Biochemist: The target is small nuclear ribonucleoprotein Sm D2 from Cyperoideae: MEDDTNTKKEEEEFSTGPLSVLMMSVKNNTQVLINCRNNKKLLGRVRAFDRHCNMVLENVREMWTEVPKTGKGKKKALPVNKDRFISKMFLRGDSVIIVLRNPK

The starting minibinder is: MTKKELKMFKFIQEEFSKLTDKFFKNFGKFKFKDKGVLGGNKEDGDEYFAIRFPDDFDKYPKDKEKRADLLEMEKLMDEIIEKADELIKQ

Modelled complex:
Amino acid sequence: MEDDTNTKKEEEEFSTGPLSVLMMSVKNNTQVLINCRNNKKLLGRVRAFDRHCNMVLENVREMWTEVPKTGKGKKKALPVNKDRFISKMFLRGDSVIIVLRNPK
Amino acid sequence: MTKKELKMFKFIQEEFSKLTDKFFKNFGKFKFKDKGVLGGNKEDGDEYFAIRFPDDFDKYPKDKEKRADLLEMEKLMDEIIEKADELIKQ
């Protein structure tokens, strides 16, 4: 017996859009690239997530840039690339701009 | 996706939502106080909210309540991850 309309809506959510990318990362143990607010990018494997894109990530490379205020010339000072590695991380979904497959 | 797989992800989603609801109650205790563990410090700003779980117990917050809350969240997250691994491999 089929249950309700929520099941069909959830199937559509996992079949298309950003949730499908997260689901494939969980299923296939593959990395995703996540562009986040505040100039953060994450490269890591998704271990769990929900429909709001709250997620748990493993083996994460967190990357961002900073621009020193004392730059000279026609453009702002050159950005300085920063990163760090985090073995296990929770990310609140409202931090997410877009989820991409690892371009590799 | 099969209906069985969808029910599996729905179950995991529900458990994860319970975890996040519980833990969001505690996020204010960590905001701007525990660099490297909780997002929301000045480096992260208010638009990027992350919890970075330390690899080493010695790096957890020294405050007993904050440490216990973070360890509980990590335990619950690990349980959800273990269930997800089991369900995917079936």

Structural biologist: Every structure and outcome we discuss is computed, not measured.

Biochemist: The first step changes binder A to K at position 50 and D to A at 78. A50, on the strand, grazes target M89, F90 and L91; D78 salt-bridges target K88. Is affinity likely to rise or fall?

Structural biologist: It is predicted to fall sharply, so the start remains the running best. No reliable pose emerges to explain why, though crowding or the lost bridge could contribute.

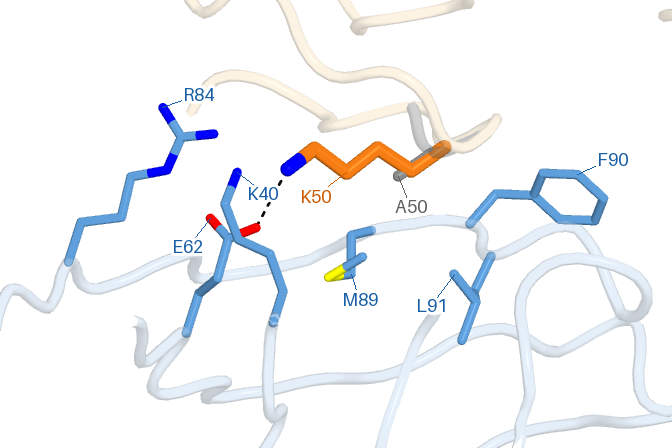
A50K near target M89, F90 and L91, with the old side chain gray, the new orange and target residues blue. Each close-up shows one of several predicted models, with close polar atoms joined by dashes; the text counts only contacts that most of the models share.

Biochemist: Take S to D at 17 and M to L at 73, one on each helix. S17 brushes target D50; M73 rests against target F90. Does this improve, impair or maintain binding?

Structural biologist: Predicted binding is maintained, and ties aren't carried forward. D17 pairs with target R51 but sits near the negative D50, effects that may cancel. L73 loses its contact.

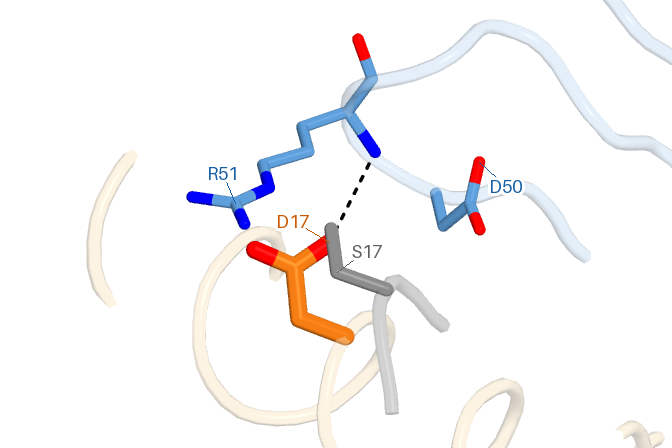
S17D beside target D50 and R51.

Biochemist: Suppose the running best acquires I to M at 12 and I to K at 88. I12, on the first helix, has no stable partner; I88, on the second, touches target K27. Which way does binding move?

Structural biologist: Upward in the predictions, so both edits join the running best. M12 reaches target A48 and F49, while binder K88 hydrogen-bonds to target N29 and the V26 backbone. Added packing, added hydrogen bonds or both may help.

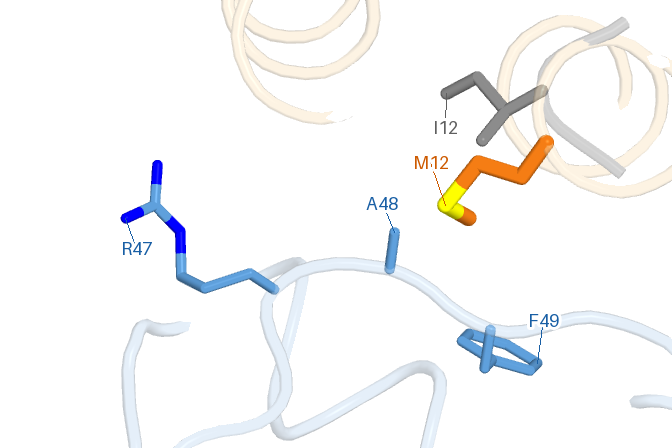
I12M with target R47, A48 and F49.

Biochemist: What do Q to W at 13 and K to D at 88 do to the interaction? Q13 lies against target D50 and R51; binder K88 makes those hydrogen bonds.

Structural biologist: They loosen the modelled interaction and are dropped. W13 adds target F14 and L19, but D88 holds nothing. Aspartate may be too short, or tryptophan too bulky.

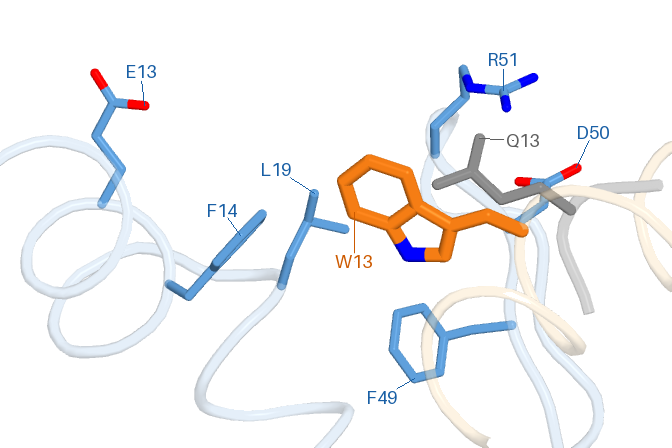
Q13W among target F14, L19, D50 and R51.

Biochemist: Does the binder stick better with K to I at 10 and E to S at 74? These helical residues salt-bridge target E10 and K88, respectively.

Structural biologist: No, predicted binding stays roughly level. I10 still touches target E10, and S74 hydrogen-bonds to target K88, so both bridges seem replaceable.

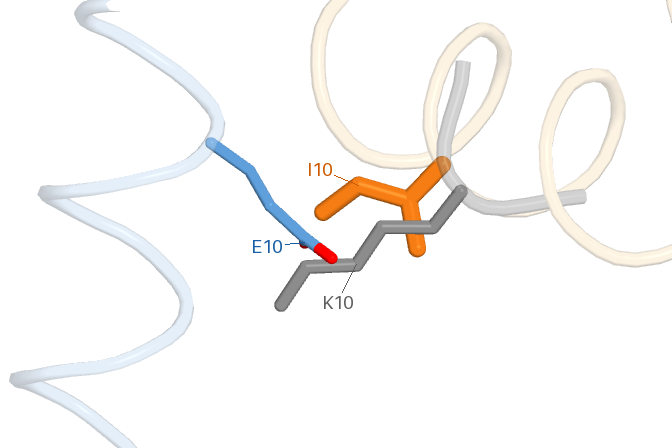
K10I beside target E10.

Biochemist: Keep, cut or indifferent: F to W at 16 with E to D at 43? F16 covers target A48 to D50, N54 to V56, and F90. Loop residue E43 bonds with target N38, K40 and R84.

Structural biologist: Cut; computed binding worsens. W16 keeps its neighbors and adds a hydrogen bond to target N54's backbone, while D43 disengages. The shorter acid or the larger ring could be responsible.

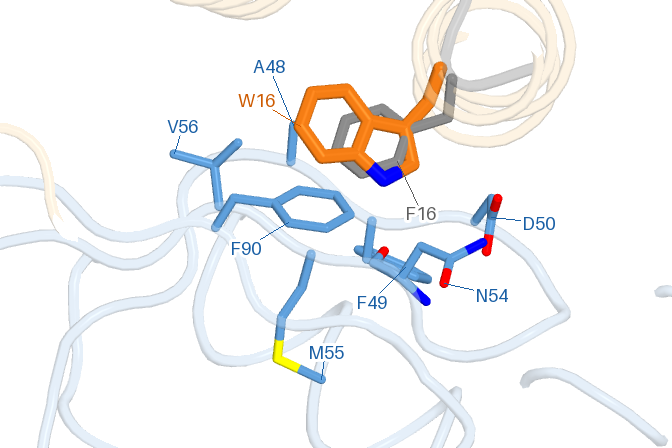
F16W against target F49, N54, V56 and F90.

Biochemist: Is affinity gained or lost with L to V at 6 and F to T at 24? On the first helix, L6 touches target E10 and F14, and F24 touches target R92.

Structural biologist: Likely neither; predicted affinity holds. Both smaller residues lose contact, but binder E5 and F23 now meet target M23 and F90, perhaps compensating.

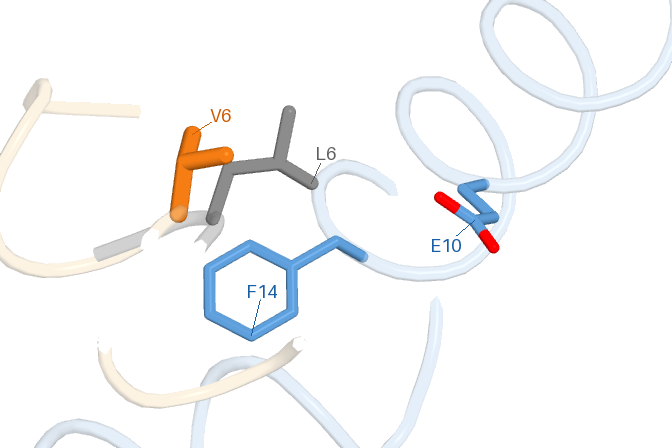
L6V near target E10 and F14.

Biochemist: Estimate the effect of F to M at 16 and R to M at 52. F16 covers the patch around target F49; strand residue R52 salt-bridges target E62 and leans on R84 and I86.

Structural biologist: Binding is expected to be maintained. M16 covers the same patch, and M52 touches target R84, I86 and M89. Nonpolar packing and less repulsion from R84 may offset the lost bridge.

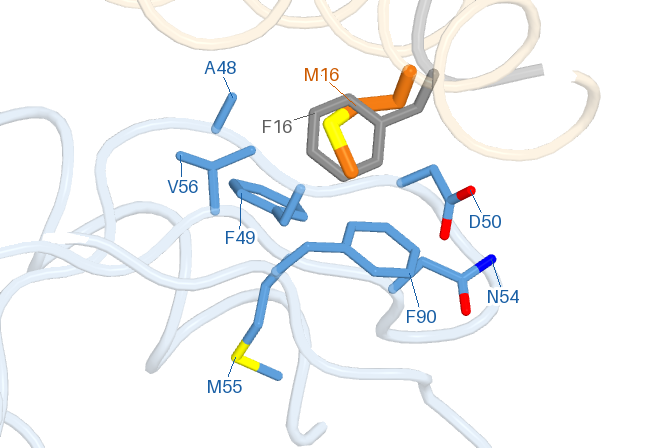
F16M against target F49, M55, V56 and F90.

Biochemist: Where would binding go with E to W at 47 and E to D at 74? E47, in the loop, touches target R37; E74 pairs with target K88.

Structural biologist: Probably nowhere; the prediction is flat. W47 makes a backbone hydrogen bond with target R37, and D74 keeps the bridge, so little seems lost.

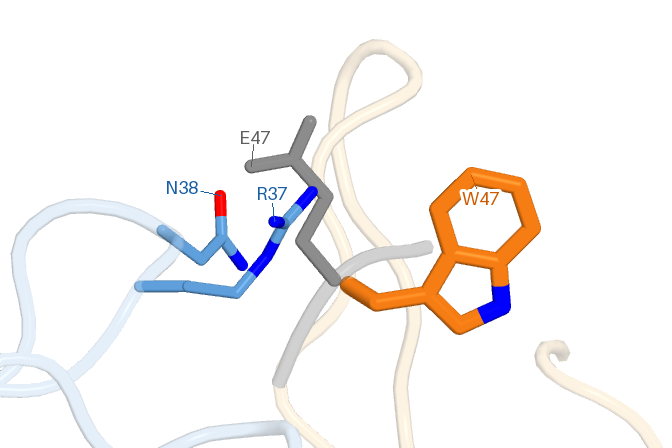
E47W beside target R37 and N38.

Biochemist: Say what F to L at 16 and F to Y at 24 do. F16 spans its broad patch, and F24 meets target R92.

Structural biologist: Nothing notable; the modelled interaction holds. L16 retains only target A48, F49 and D50, while Y24 keeps its partner. Position 16 apparently needs no ring.

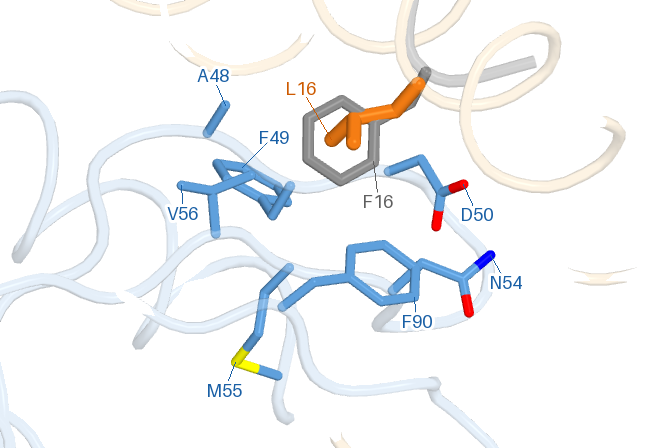
F16L with target A48, F49, D50 and V56.

Biochemist: Would E to N at 43 and E to P at 74 help it stick? E43 bonds with target N38, K40 and R84; E74 bridges to target K88.

Structural biologist: No, predicted binding is far worse, and neither new residue holds the target. Since position 74 tolerates serine and aspartate, proline may distort the second helix, though the loop edit could also hurt.

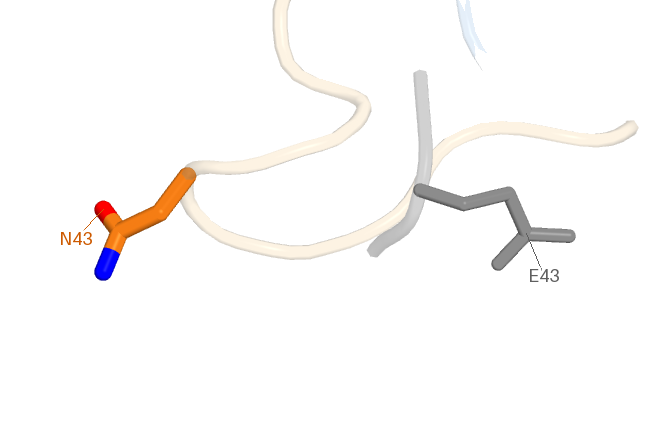
E43N, with the old binder overlaid on the new pose and no target residue close enough to draw.

Biochemist: Your call on M to E at 8 and R to I at 52? M8, on the first helix, skims target V26; R52 contacts target E62, R84 and I86.

Structural biologist: Cut; computed binding drops steeply. E8 has no lasting contact, and I52 touches target I86 and M89. The step with methionine at 52 tolerates losing the bridge, so I suspect isoleucine's branching or the new charge at 8.

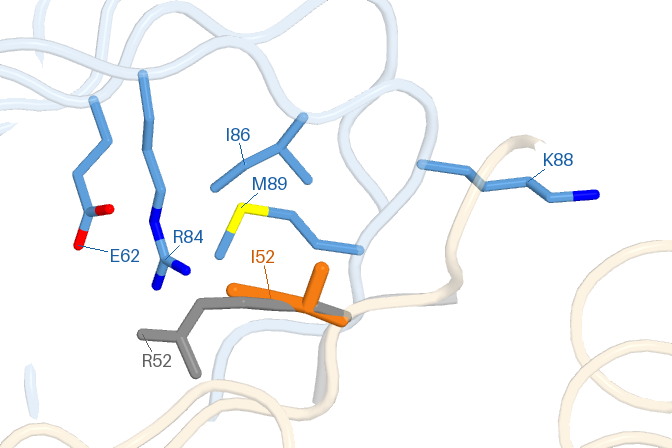
R52I among target E62, R84, I86 and M89.

Biochemist: Assess G to A at 45 and P to I at 54, both in loops. G45 grazes target N38; P54 has no regular partner.

Structural biologist: A large loss of affinity is predicted, so both go. Neither replacement engages the target, and contacts explain little. Glycine's flexibility or proline's rigidity may shape the loops flanking the strand.

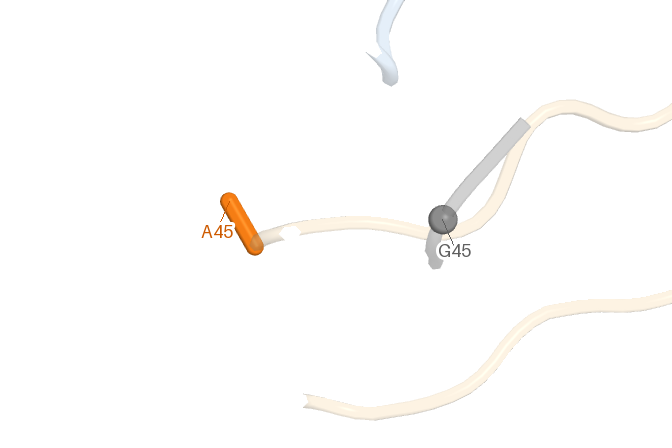
G45A, with the old binder superimposed on the new pose and no target residue within drawing range.

Biochemist: Do F to Y at 53 and M to W at 77 improve, impair or maintain binding? F53 pairs backbones with target K88 and touches M89; M77, on the second helix, contacts target V56 and K88.

Structural biologist: They impair predicted binding. Y53 keeps the pairing and bonds to target S87 but leaves M89; W77 trades target K88 for F90. Either larger side chain may fit less well.

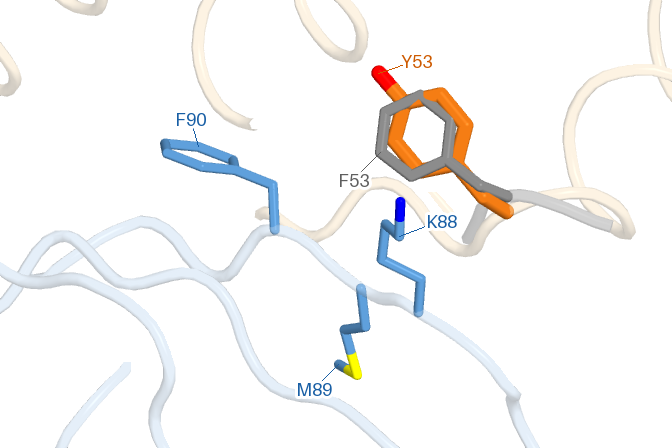
F53Y beside target K88, M89 and F90.

Biochemist: Imagine E to R at 43 and F to Q at 53. E43 salt-bridges target R84, and F53 lies along target K88 and M89. Which direction?

Structural biologist: Downward, by the prediction. R43 only brushes target N39, and Q53 target S87, with the backbone pairing gone. Charge reversal or losing the ring may unseat this stretch.

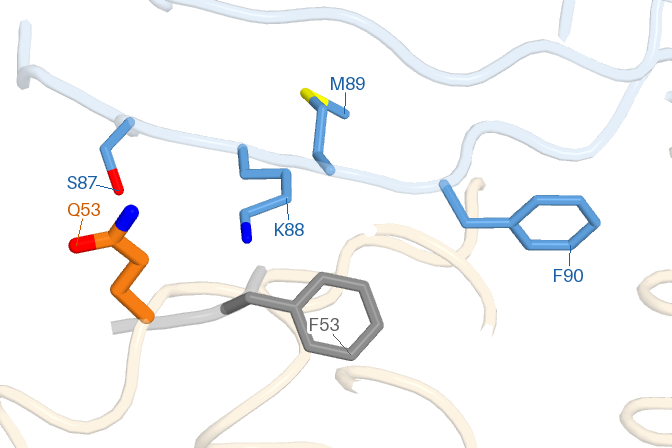
F53Q near target S87, K88 and M89.

Biochemist: What happens with F to K at 53 and I to L at 81? F53 pairs with target K88; I81, on the second helix, touches target R47.

Structural biologist: The computed interaction loosens greatly, leaving no trustworthy pose to inspect. Lysine near target K88 could be repelled, but the edit at 81 may contribute.

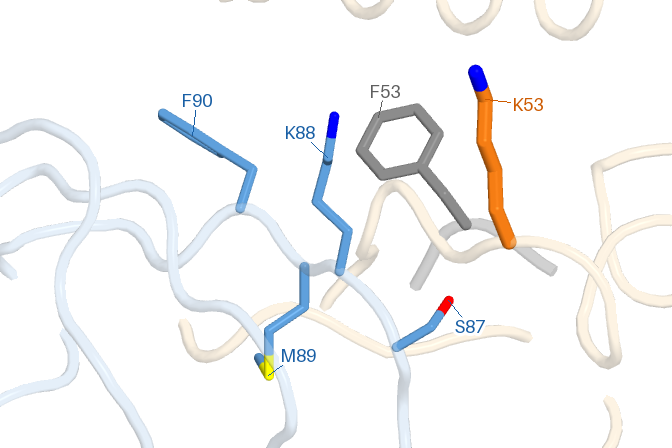
F53K with target S87, K88, M89 and F90.

Biochemist: Does it stick better with F to W at 49 and E to R at 74? The binder's loop residue F49 makes backbone bonds with target R92 and S95; E74 bridges to target K88.

Structural biologist: No, predicted binding stays about where it is. W49 keeps the R92 bond and contacts target N38, M89, L91 and S95, possibly offsetting repulsion between R74 and target K88.

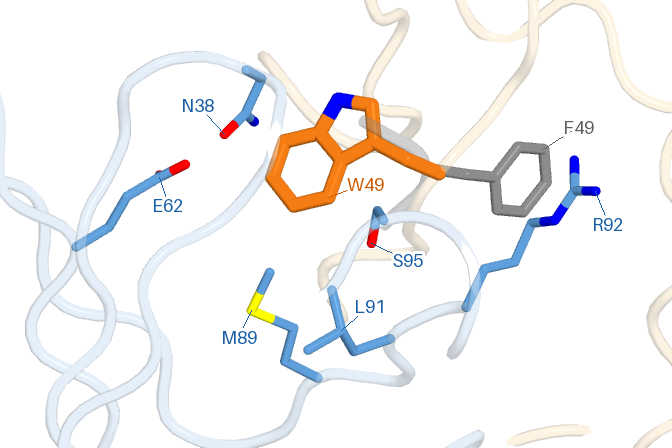
F49W among target N38, M89, L91, R92 and S95.

Biochemist: Keep, cut or indifferent: F to Y at 9 and F to M at 16? On the first helix, F9 touches target F14, M23 and F49; F16 covers the patch around target F49 and V56.

Structural biologist: Keep both; predicted binding improves. Y9 hydrogen-bonds to target E13 and lies against E10, L19 and F49. M16 retains the patch except target F90. Methionine also appears in a flat step, so tyrosine's hydroxyl is a plausible contributor, though nothing isolates it.

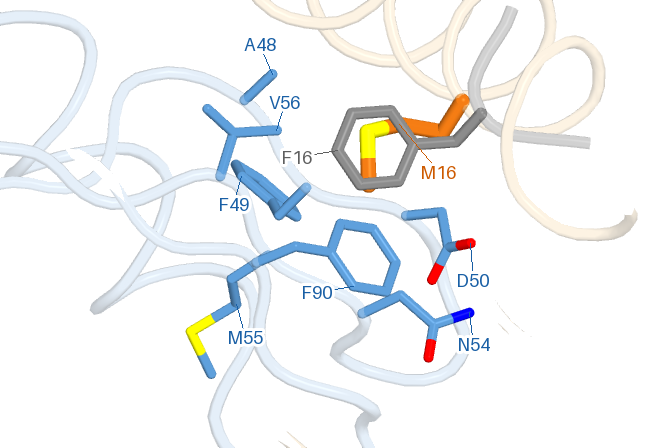
F16M with target A48, F49, M55 and V56.

Biochemist: Which design comes out best overall?

Structural biologist: That one, carrying Y9, M12, M16 and K88: MTKKELKMYKFMQEEMSKLTDKFFKNFGKFKFKDKGVLGGNKEDGDEYFAIRFPDDFDKYPKDKEKRADLLEMEKLMDEIIEKADELKKQ

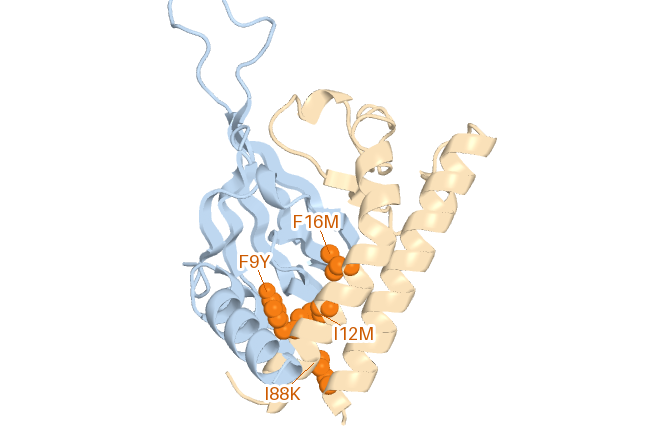
The final complex, with the target pale blue, the binder pale orange and side chains differing from the start as orange spheres.

Biochemist: What does this target want from a binder?

Structural biologist: The predictions favor flexible nonpolar side chains at binder 12 and 16 over the patch around target F49, a hydrogen-bonding aromatic at 9, and lysine at 88 reaching target V26. Binder 49, 51 and 53 pair backbones with target R92, F90 and K88, with phenylalanine preferred at 53. On the second helix, M77 and I81 supply packing, while D78 and D85 meet target K88 and R47.

They also favor retaining binder E43, G45 and P54, and avoiding proline at the otherwise tolerant 74, acids at 8 and 88, lysine at 50, isoleucine at 52, and tryptophan at 13, 16 or 77. Because the edits come in pairs, each preference remains an inference.